Researcher: The target is a CENP-V/GFA domain-containing protein from Gammaproteobacteria: MYASCLCGQVKLVIKTAFISSSICHCQQCQKSHGAASAAYGVALKSEVEWLSGKKRVRKFASSERVRRGFCKDCGTNIYFYHKDHPNHLDIPLAILDTKPNLTPQCHIFVDSKVGWDPILDDLPQHAQSC

The starting binder is a nanobody: ELQLVESGGGLVQAGGSLTVSCAASGRTEEIFYMAWSRQAPGKERELVAGINIDGRTRYADTVKGRFTISRDNAKNTLYLQMNSLKPEDTAMYYCAADELGPPTNVEDYDYWGQGTQVTVSG

A model of the two together, with the target as the first chain:
């Protein structure tokens, strides 16, 4: 699966299928993406190859254990990383240039869900992770 | 702040062996991938070997079978055992570390050491 940022400077390939996928409704995801929620695929970090523009990715600590990377030139969110899962890198499905090989299986952190964008699918809903 | 310090370089005869090491200090818990690169005079920097946190390795074709990369996660130390050294192995050897994994471009690693010189005579 290929992914890129809006300006095209950051390019990466995910060599294997996502091991899981979810739609996150937590407030950090809402603020980071400027959106009601964010859909992620969990990749093995060892199976991600940075094709170009890795030096253009800035990270910040959204909490003690979480790092979020974004393109410094266009602001596109590239990854979510949690220190408790050192071989996981969560990729927003929306930055994929190819169809995802796994789509969301559940909604997570739904207690923080916005009131103006109702969930209309039949996927399981969790207060925390699946 | 993550710092990388290489040591163990020196002069060695062709056919000989040498081990270089790299000590990591600071925010070492964020390291995912470590590597050795080298730069000979008048040449571009090239990847020599790399290793991720689970011990999976890769090698440049020019060093396969002669060089062994290893890491001690408890000591935050990276090693390169170089055997059957040749004059073309003469280079400045650089330790590198990355939080996201190996970039395709060798120059794009997050952190670099100062280098240690390896000179192979004969």
């Amino acid at each position: 699966m290929y992914a890129s940022c809006l300006c095209g400077q950051v390019k990466l390939v995910i060599k294997t299928a996502f091991i899981s996928s979810s739609i996150c409704h937590c407030q950090q995801c809402q603020k980071s993406h400027g959106a009601a929620s964010a859909a992620y695929g969990v990749a093995l970090k060892s199976e991600v190859e940075w094709l170009s523009g890795k030096k253009r990715v800035r990270k910040f600590a959204s909490s003690e254990r979480v790092r979020r990377g974004f393109c410094k030139d266009c602001g596109t969110n590239i990854y979510f990383y949690h220190k408790d899962h050192p071989n996981h890198l969560d990729i927003p499905l929306a930055i994929l240039d190819t169809k995802p090989n796994l789509t969301p299986q559940c909604h997570i952190f739904v207690d923080s869900k916005v009131g103006w964008d109702p969930i209309l699918d039949d996927l399981p809903q969790h207060a925390q992770s699946c | 702040e993550l710092q990388l310090v290489e040591s163990g370089g020196g002069l060695v005869q062709a056919g000989g062996s040498l081990t270089v090491s790299c000590a990591a200090s600071g925010r070492t818990e964020e390291i995912f991938y470590m590597a050795w690169s080298r730069q000979a005079p008048g040449k571009e920097r090239e990847l020599v070997a790399g290793i991720n946190i689970d011990g999976r390795t890769r090698y440049a074709d020019t060093v396969k079978g002669r060089f062994t990369i290893s890491r001690d996660n408890a000591k935050n130390t990276l090693y390169l055992q170089m055997n059957s050294l040749k004059p073309e192995d003469t280079a400045m050897y650089y330790c590198a570390a990355d939080e996201l994994g190996p970039p395709t471009n060798v120059e794009d690693y997050d952190y670099w050491g100062q280098g240690t010189q390896v000179t192979v005579s004969g």

Numbering runs sequentially along each chain. Where do they meet?

Modeller: The site centres on the target's Lys45 to Lys55, including a strand that carries Glu49, Trp50 and Leu51, with Lys59, Tyr79 and Asn87 nearby. The binder's CDR3 makes most of the contacts, helped by CDR1 and CDR2. All structures and mutation effects here are computed, not measured. Each design is compared with the parent, the best so far.

Researcher: What does Asp110Ser in CDR3 do?

Modeller: It is predicted to bind about as well as the parent, which stays. A salt bridge to target Lys54 dwindles to a glancing contact, so that bridge seems dispensable.

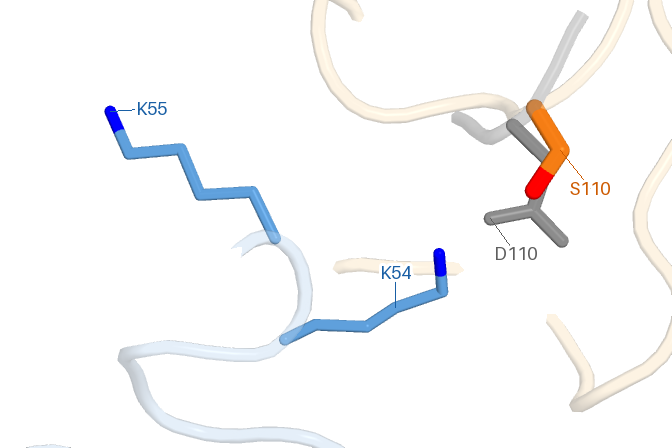
Asp110Ser beside target Lys54 and Lys55, with the old side chain gray, the new one orange and target residues blue. Dashes in these pictures mark polar contacts in a single prediction; a bond that most other predictions lack is treated as absent in the text.

Researcher: And Tyr109Phe next door?

Modeller: Predicted binding is essentially unchanged, and the mutation is not kept. The position loses its backbone hydrogen bond to target Lys55, while binder Glu99 settles against target Lys59.

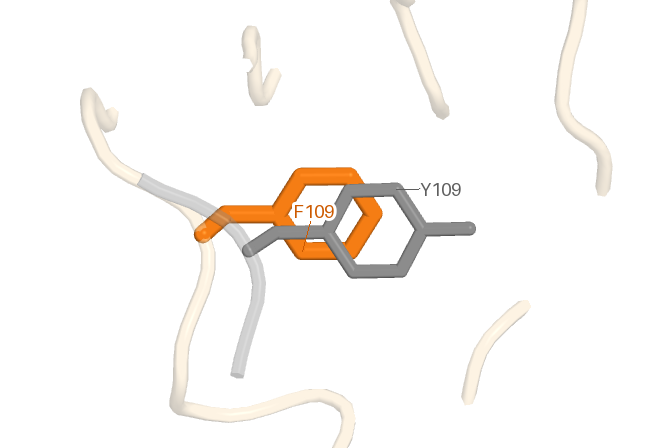
Tyr109Phe, with no target residue near enough to draw.

Researcher: What about Leu100Ser in CDR3?

Modeller: It is predicted to bind worse. Leucine nestles against target Trp50, Lys54 and Tyr79, whereas the serine design cannot be placed reliably. A small polar group probably cannot cover that greasy patch.

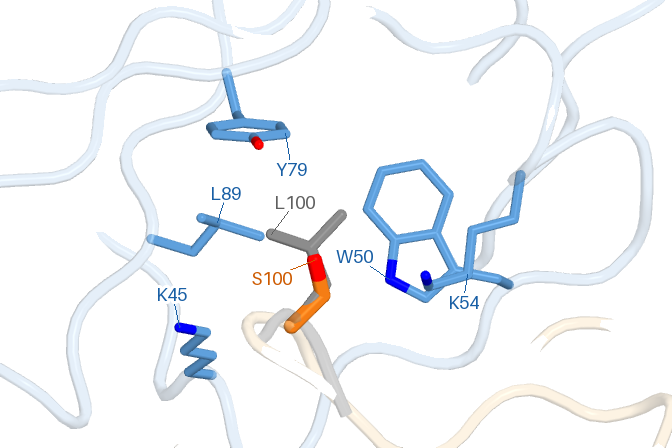
Leu100Ser among target Lys45, Trp50, Lys54, Tyr79 and Leu89.

Researcher: How does Glu107Tyr, in the same loop, fare?

Modeller: It comes out level in predicted binding, so the parent stands. Glutamate only grazes target Lys55. Tyrosine gains a backbone hydrogen bond to it, without evident benefit.

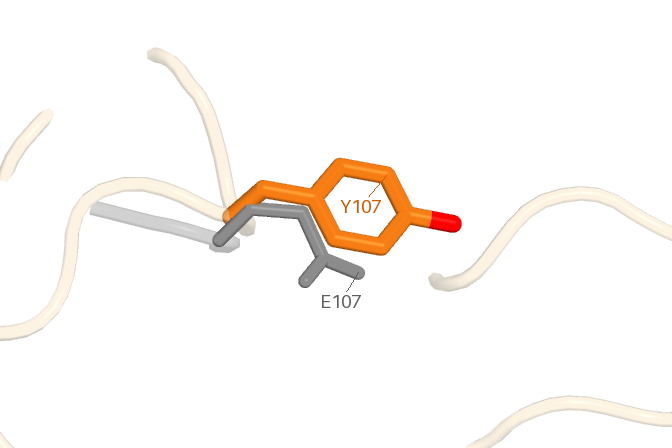
Glu107Tyr, with no target residue within drawing range.

Researcher: And Asp98Ile, early in CDR3?

Modeller: That design is predicted to bind worse. Aspartate forms a salt bridge with target Lys54, and with isoleucine no dependable binding arrangement emerges. This bridge may matter more than the one from binder Asp110.

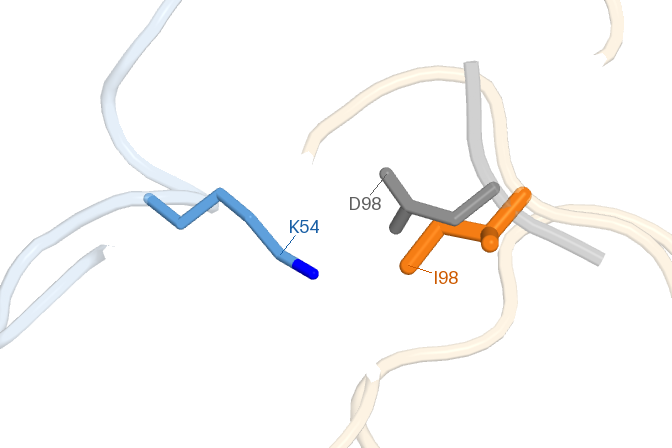
Asp98Ile beside target Lys54.

Researcher: What does Leu100Lys give?

Modeller: Worse predicted binding, with the binder's placement uncertain. Lysine is long but charged, so the patch at target Trp50 and Tyr79 seems to need leucine's hydrophobic character as well as its reach.

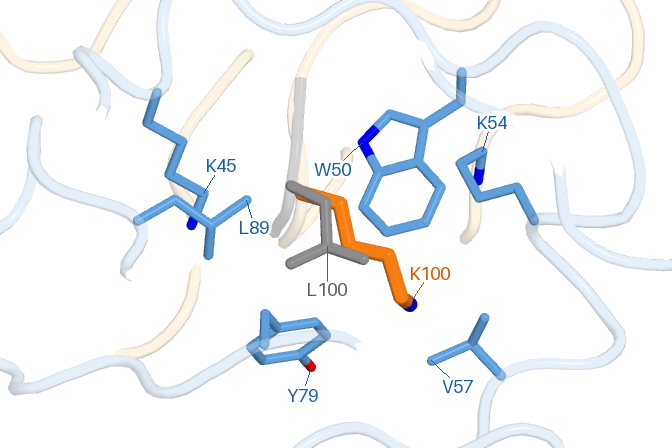
Leu100Lys with target residues including Trp50, Lys54, Tyr79 and Leu89.

Researcher: What about Thr104Arg, midway along CDR3?

Modeller: It is predicted to bind better and becomes the parent. Threonine hydrogen-bonds to target Glu49 and the backbone of Trp50. Arginine keeps the backbone-to-backbone bond with Trp50, forms a salt bridge with Glu49, and lies against Glu49 and Leu51. Opposite charge and a long stem plausibly suit this strand, even though binder Glu30 loses its bridge to target Arg67.

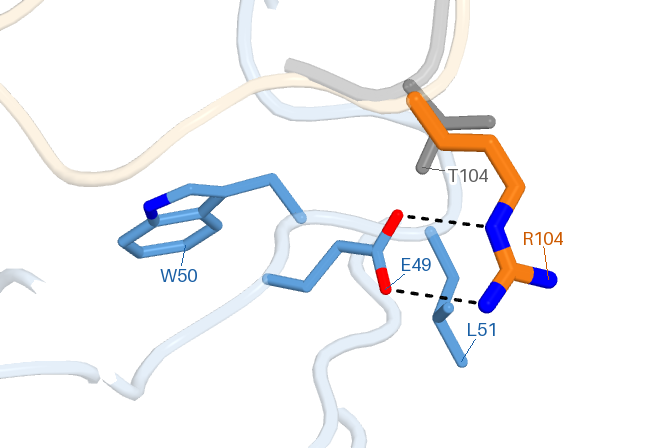
Thr104Arg alongside target Glu49, Trp50 and Leu51.

Researcher: Suppose Phe32Tyr in CDR1 comes together with Arg104Ser?

Modeller: The pair is predicted to bind far worse, with no trustworthy placement. In the parent, Phe32 rests on target Lys45, Ser46 and Asn87, and Arg104 pairs with target Glu49. Serine cannot supply that charge, and tyrosine adds a hydroxyl to accommodate, but their effects cannot be separated.

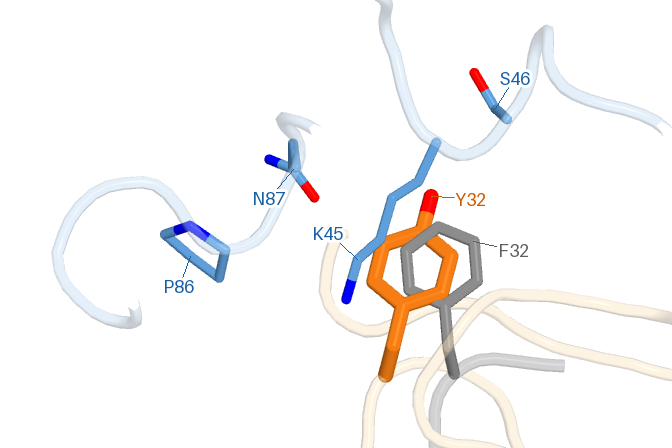
Phe32Tyr near target Lys45, Ser46, Pro86 and Asn87.

Researcher: And Arg104Leu alone?

Modeller: It is predicted to bind worse. Leucine retains the backbone bond to target Trp50 and the contact with Leu51, but gives up Glu49. That suggests arginine's charge matters, though other contacts also change, including loss of binder Pro102's backbone bond to Trp50.

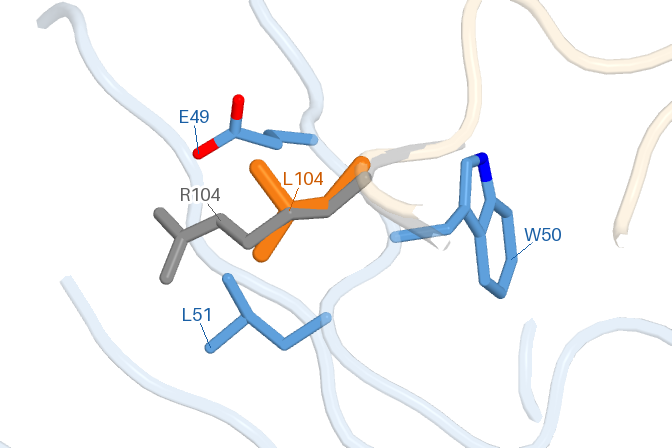
Arg104Leu alongside target Glu49, Trp50 and Leu51.

Researcher: What happens with Glu99Asp plus Pro103Phe, both in CDR3?

Modeller: This design is predicted to bind better, and both mutations carry forward. Aspartate preserves the backbone hydrogen bond to target Lys45 and the salt bridge with Lys59. Phenylalanine presses against target Trp50 and Lys54, which proline only brushes. Binder Leu100 also reaches target Leu89, while binder Glu30 loses its bridge to Lys59. Fuller hydrophobic coverage is a plausible reason, but neither mutation can be credited alone.

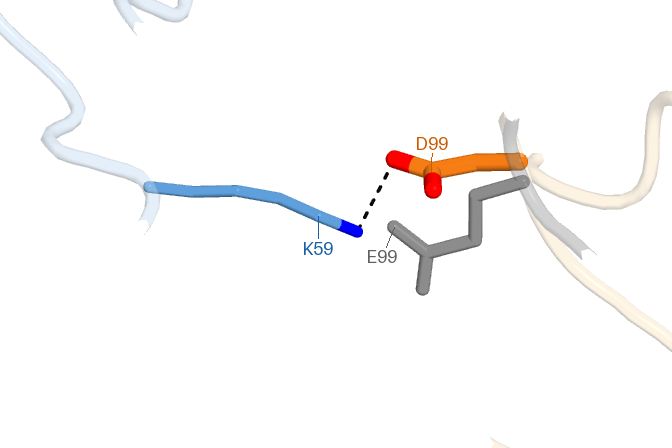
Glu99Asp beside target Lys59.

Researcher: How about Pro102Asn in that loop?

Modeller: Predicted binding is far worse. Proline leans on target Glu49 and bonds backbone to backbone with Trp50. Asparagine still hydrogen-bonds to Trp50's backbone, but the binder shifts, Phe103 loses its packing and Arg104 loses its backbone bond. Proline's rigid ring probably holds these neighbours in register.

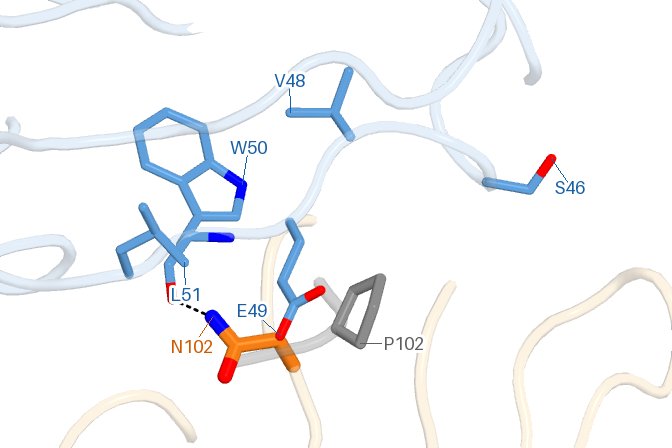
Pro102Asn with target Ser46, Val48, Glu49, Trp50 and Leu51.

Researcher: And Phe32Met in CDR1?

Modeller: It is predicted to bind worse. Both side chains rest on target Lys45 and Ser46, so the contacts do not explain the difference.

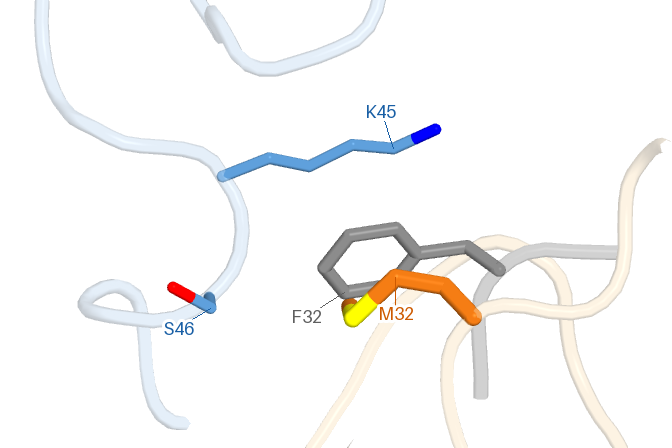
Phe32Met beside target Lys45 and Ser46.

Researcher: What about Asp54Tyr in CDR2 with Asp110Trp in CDR3?

Modeller: Together they are predicted to bind worse. Binder Tyr54 lies against target Asn87, which aspartate scarcely reaches. Trp110 trades the salt bridge with target Lys54 for contact with target Arg58. This design alone cannot show which mutation is responsible.

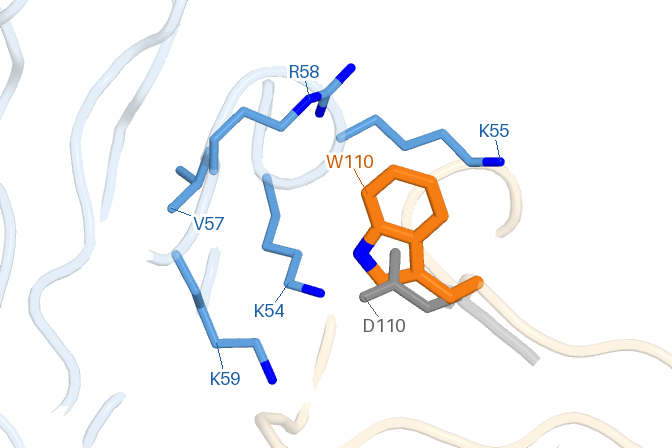
Asp110Trp near target Lys54, Lys55, Val57, Arg58 and Lys59.

Researcher: What does Asp98Glu do?

Modeller: The design is predicted to bind worse, although the salt bridge to target Lys54 survives. Binder Asp108 loses a hydrogen bond to the backbone of target Lys55, while contacts appear elsewhere. The extra methylene may disturb the loop's fit, but the contacts give no clear answer.

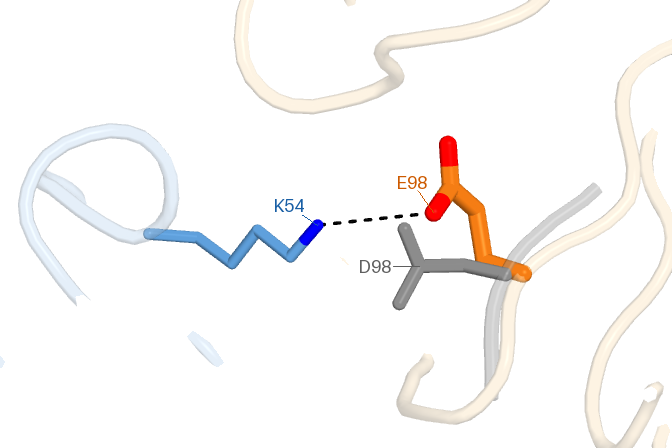
Asp98Glu beside target Lys54.

Researcher: And Asp54Tyr by itself?

Modeller: It is predicted to bind better and joins the parent. The ring turns a marginal contact with target Asn87 into close packing, probably through its greater reach and surface. This points to Asp110Trp as the liability in the earlier pair. Since serine is tolerated there in the starting design, tryptophan's bulk is a likelier cause than the lost charge.

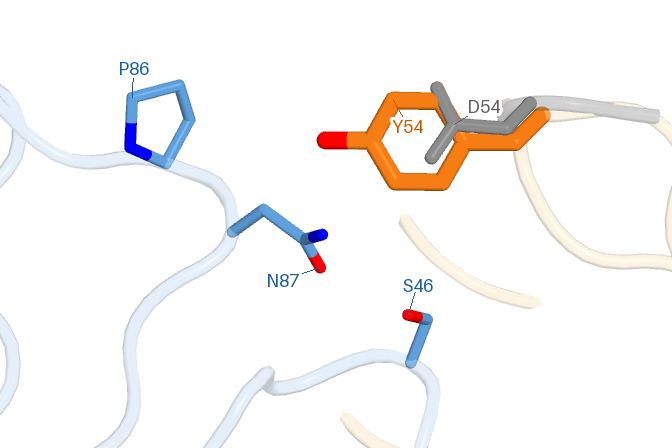
Asp54Tyr near target Ser46, Pro86 and Asn87.

Researcher: How does Asp98Ile fare on this parent?

Modeller: It is predicted to bind far worse. Isoleucine cannot pair with target Lys54, and again the binder has no reliable placement. The accumulated gains apparently cannot replace this aspartate.

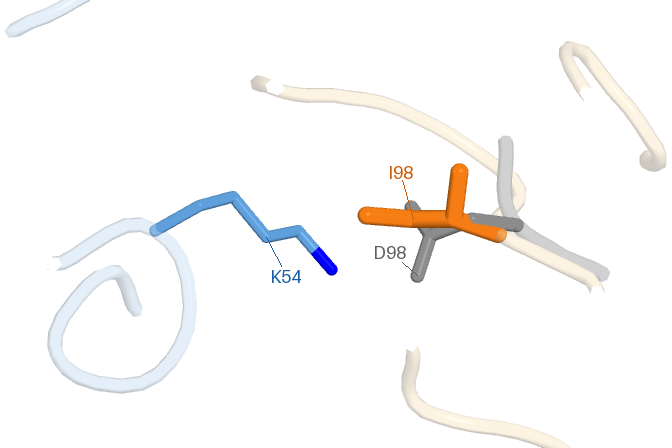
Asp98Ile laid onto the earlier design's pose, beside target Lys54.

Researcher: What about Gly101Tyr in CDR3?

Modeller: Binding is predicted to be far worse. Glycine skims target Lys45, Val48 and Trp50, and tyrosine yields no convincing complex. The ring may not fit, or the loop may need glycine's backbone freedom.

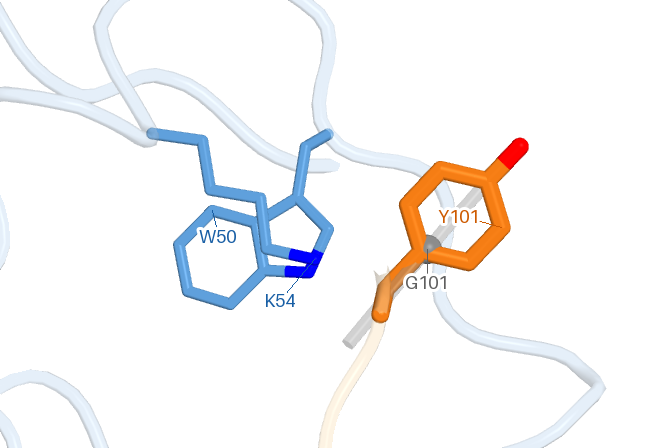
Gly101Tyr beside target Trp50 and Lys54.

Researcher: Which design is best overall?

Modeller: The one carrying Asp54Tyr, Glu99Asp, Pro103Phe and Thr104Arg. It is predicted to bind far better than the start, with a confidently modelled interface: ELQLVESGGGLVQAGGSLTVSCAASGRTEEIFYMAWSRQAPGKERELVAGINIYGRTRYADTVKGRFTISRDNAKNTLYLQMNSLKPEDTAMYYCAADDLGPFRNVEDYDYWGQGTQVTVSG

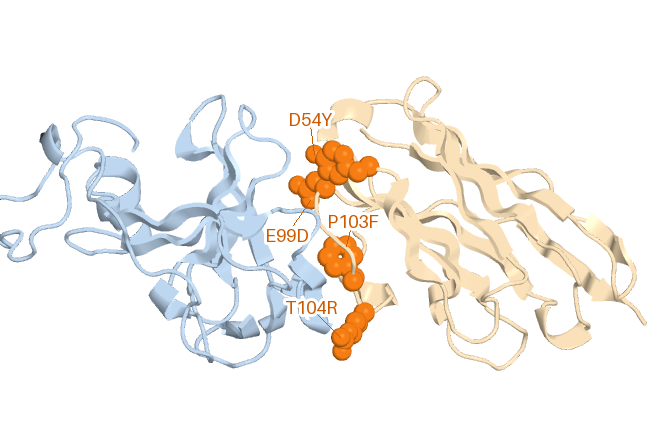
The final complex, target pale blue and binder pale orange, with side chains that differ from the start as orange spheres.

Researcher: So what does this target want from a binder?

Modeller: The predictions favor a CDR3 that bonds to the backbone of target Trp50 and covers the hydrophobic surface around it. On the binder, that means leucine at 100, tiny Gly101 and rigid Pro102, with Phe103 favored in company with Asp99.

They also favor matching charges: binder Arg104 for target Glu49, a short acid at 98 for target Lys54, and an acid at 99 facing target Lys59. Outside CDR3, aromatic rings are preferred, with Phe32 on target Lys45 and Ser46, and Tyr54 on target Asn87.

Binder positions 107, 109 and 110 tolerate some change. The predictions argue against polar or charged residues at 100, bulky rings at 101 or 110, replacing Pro102, removing the charge at 104, and either lengthening or neutralizing Asp98.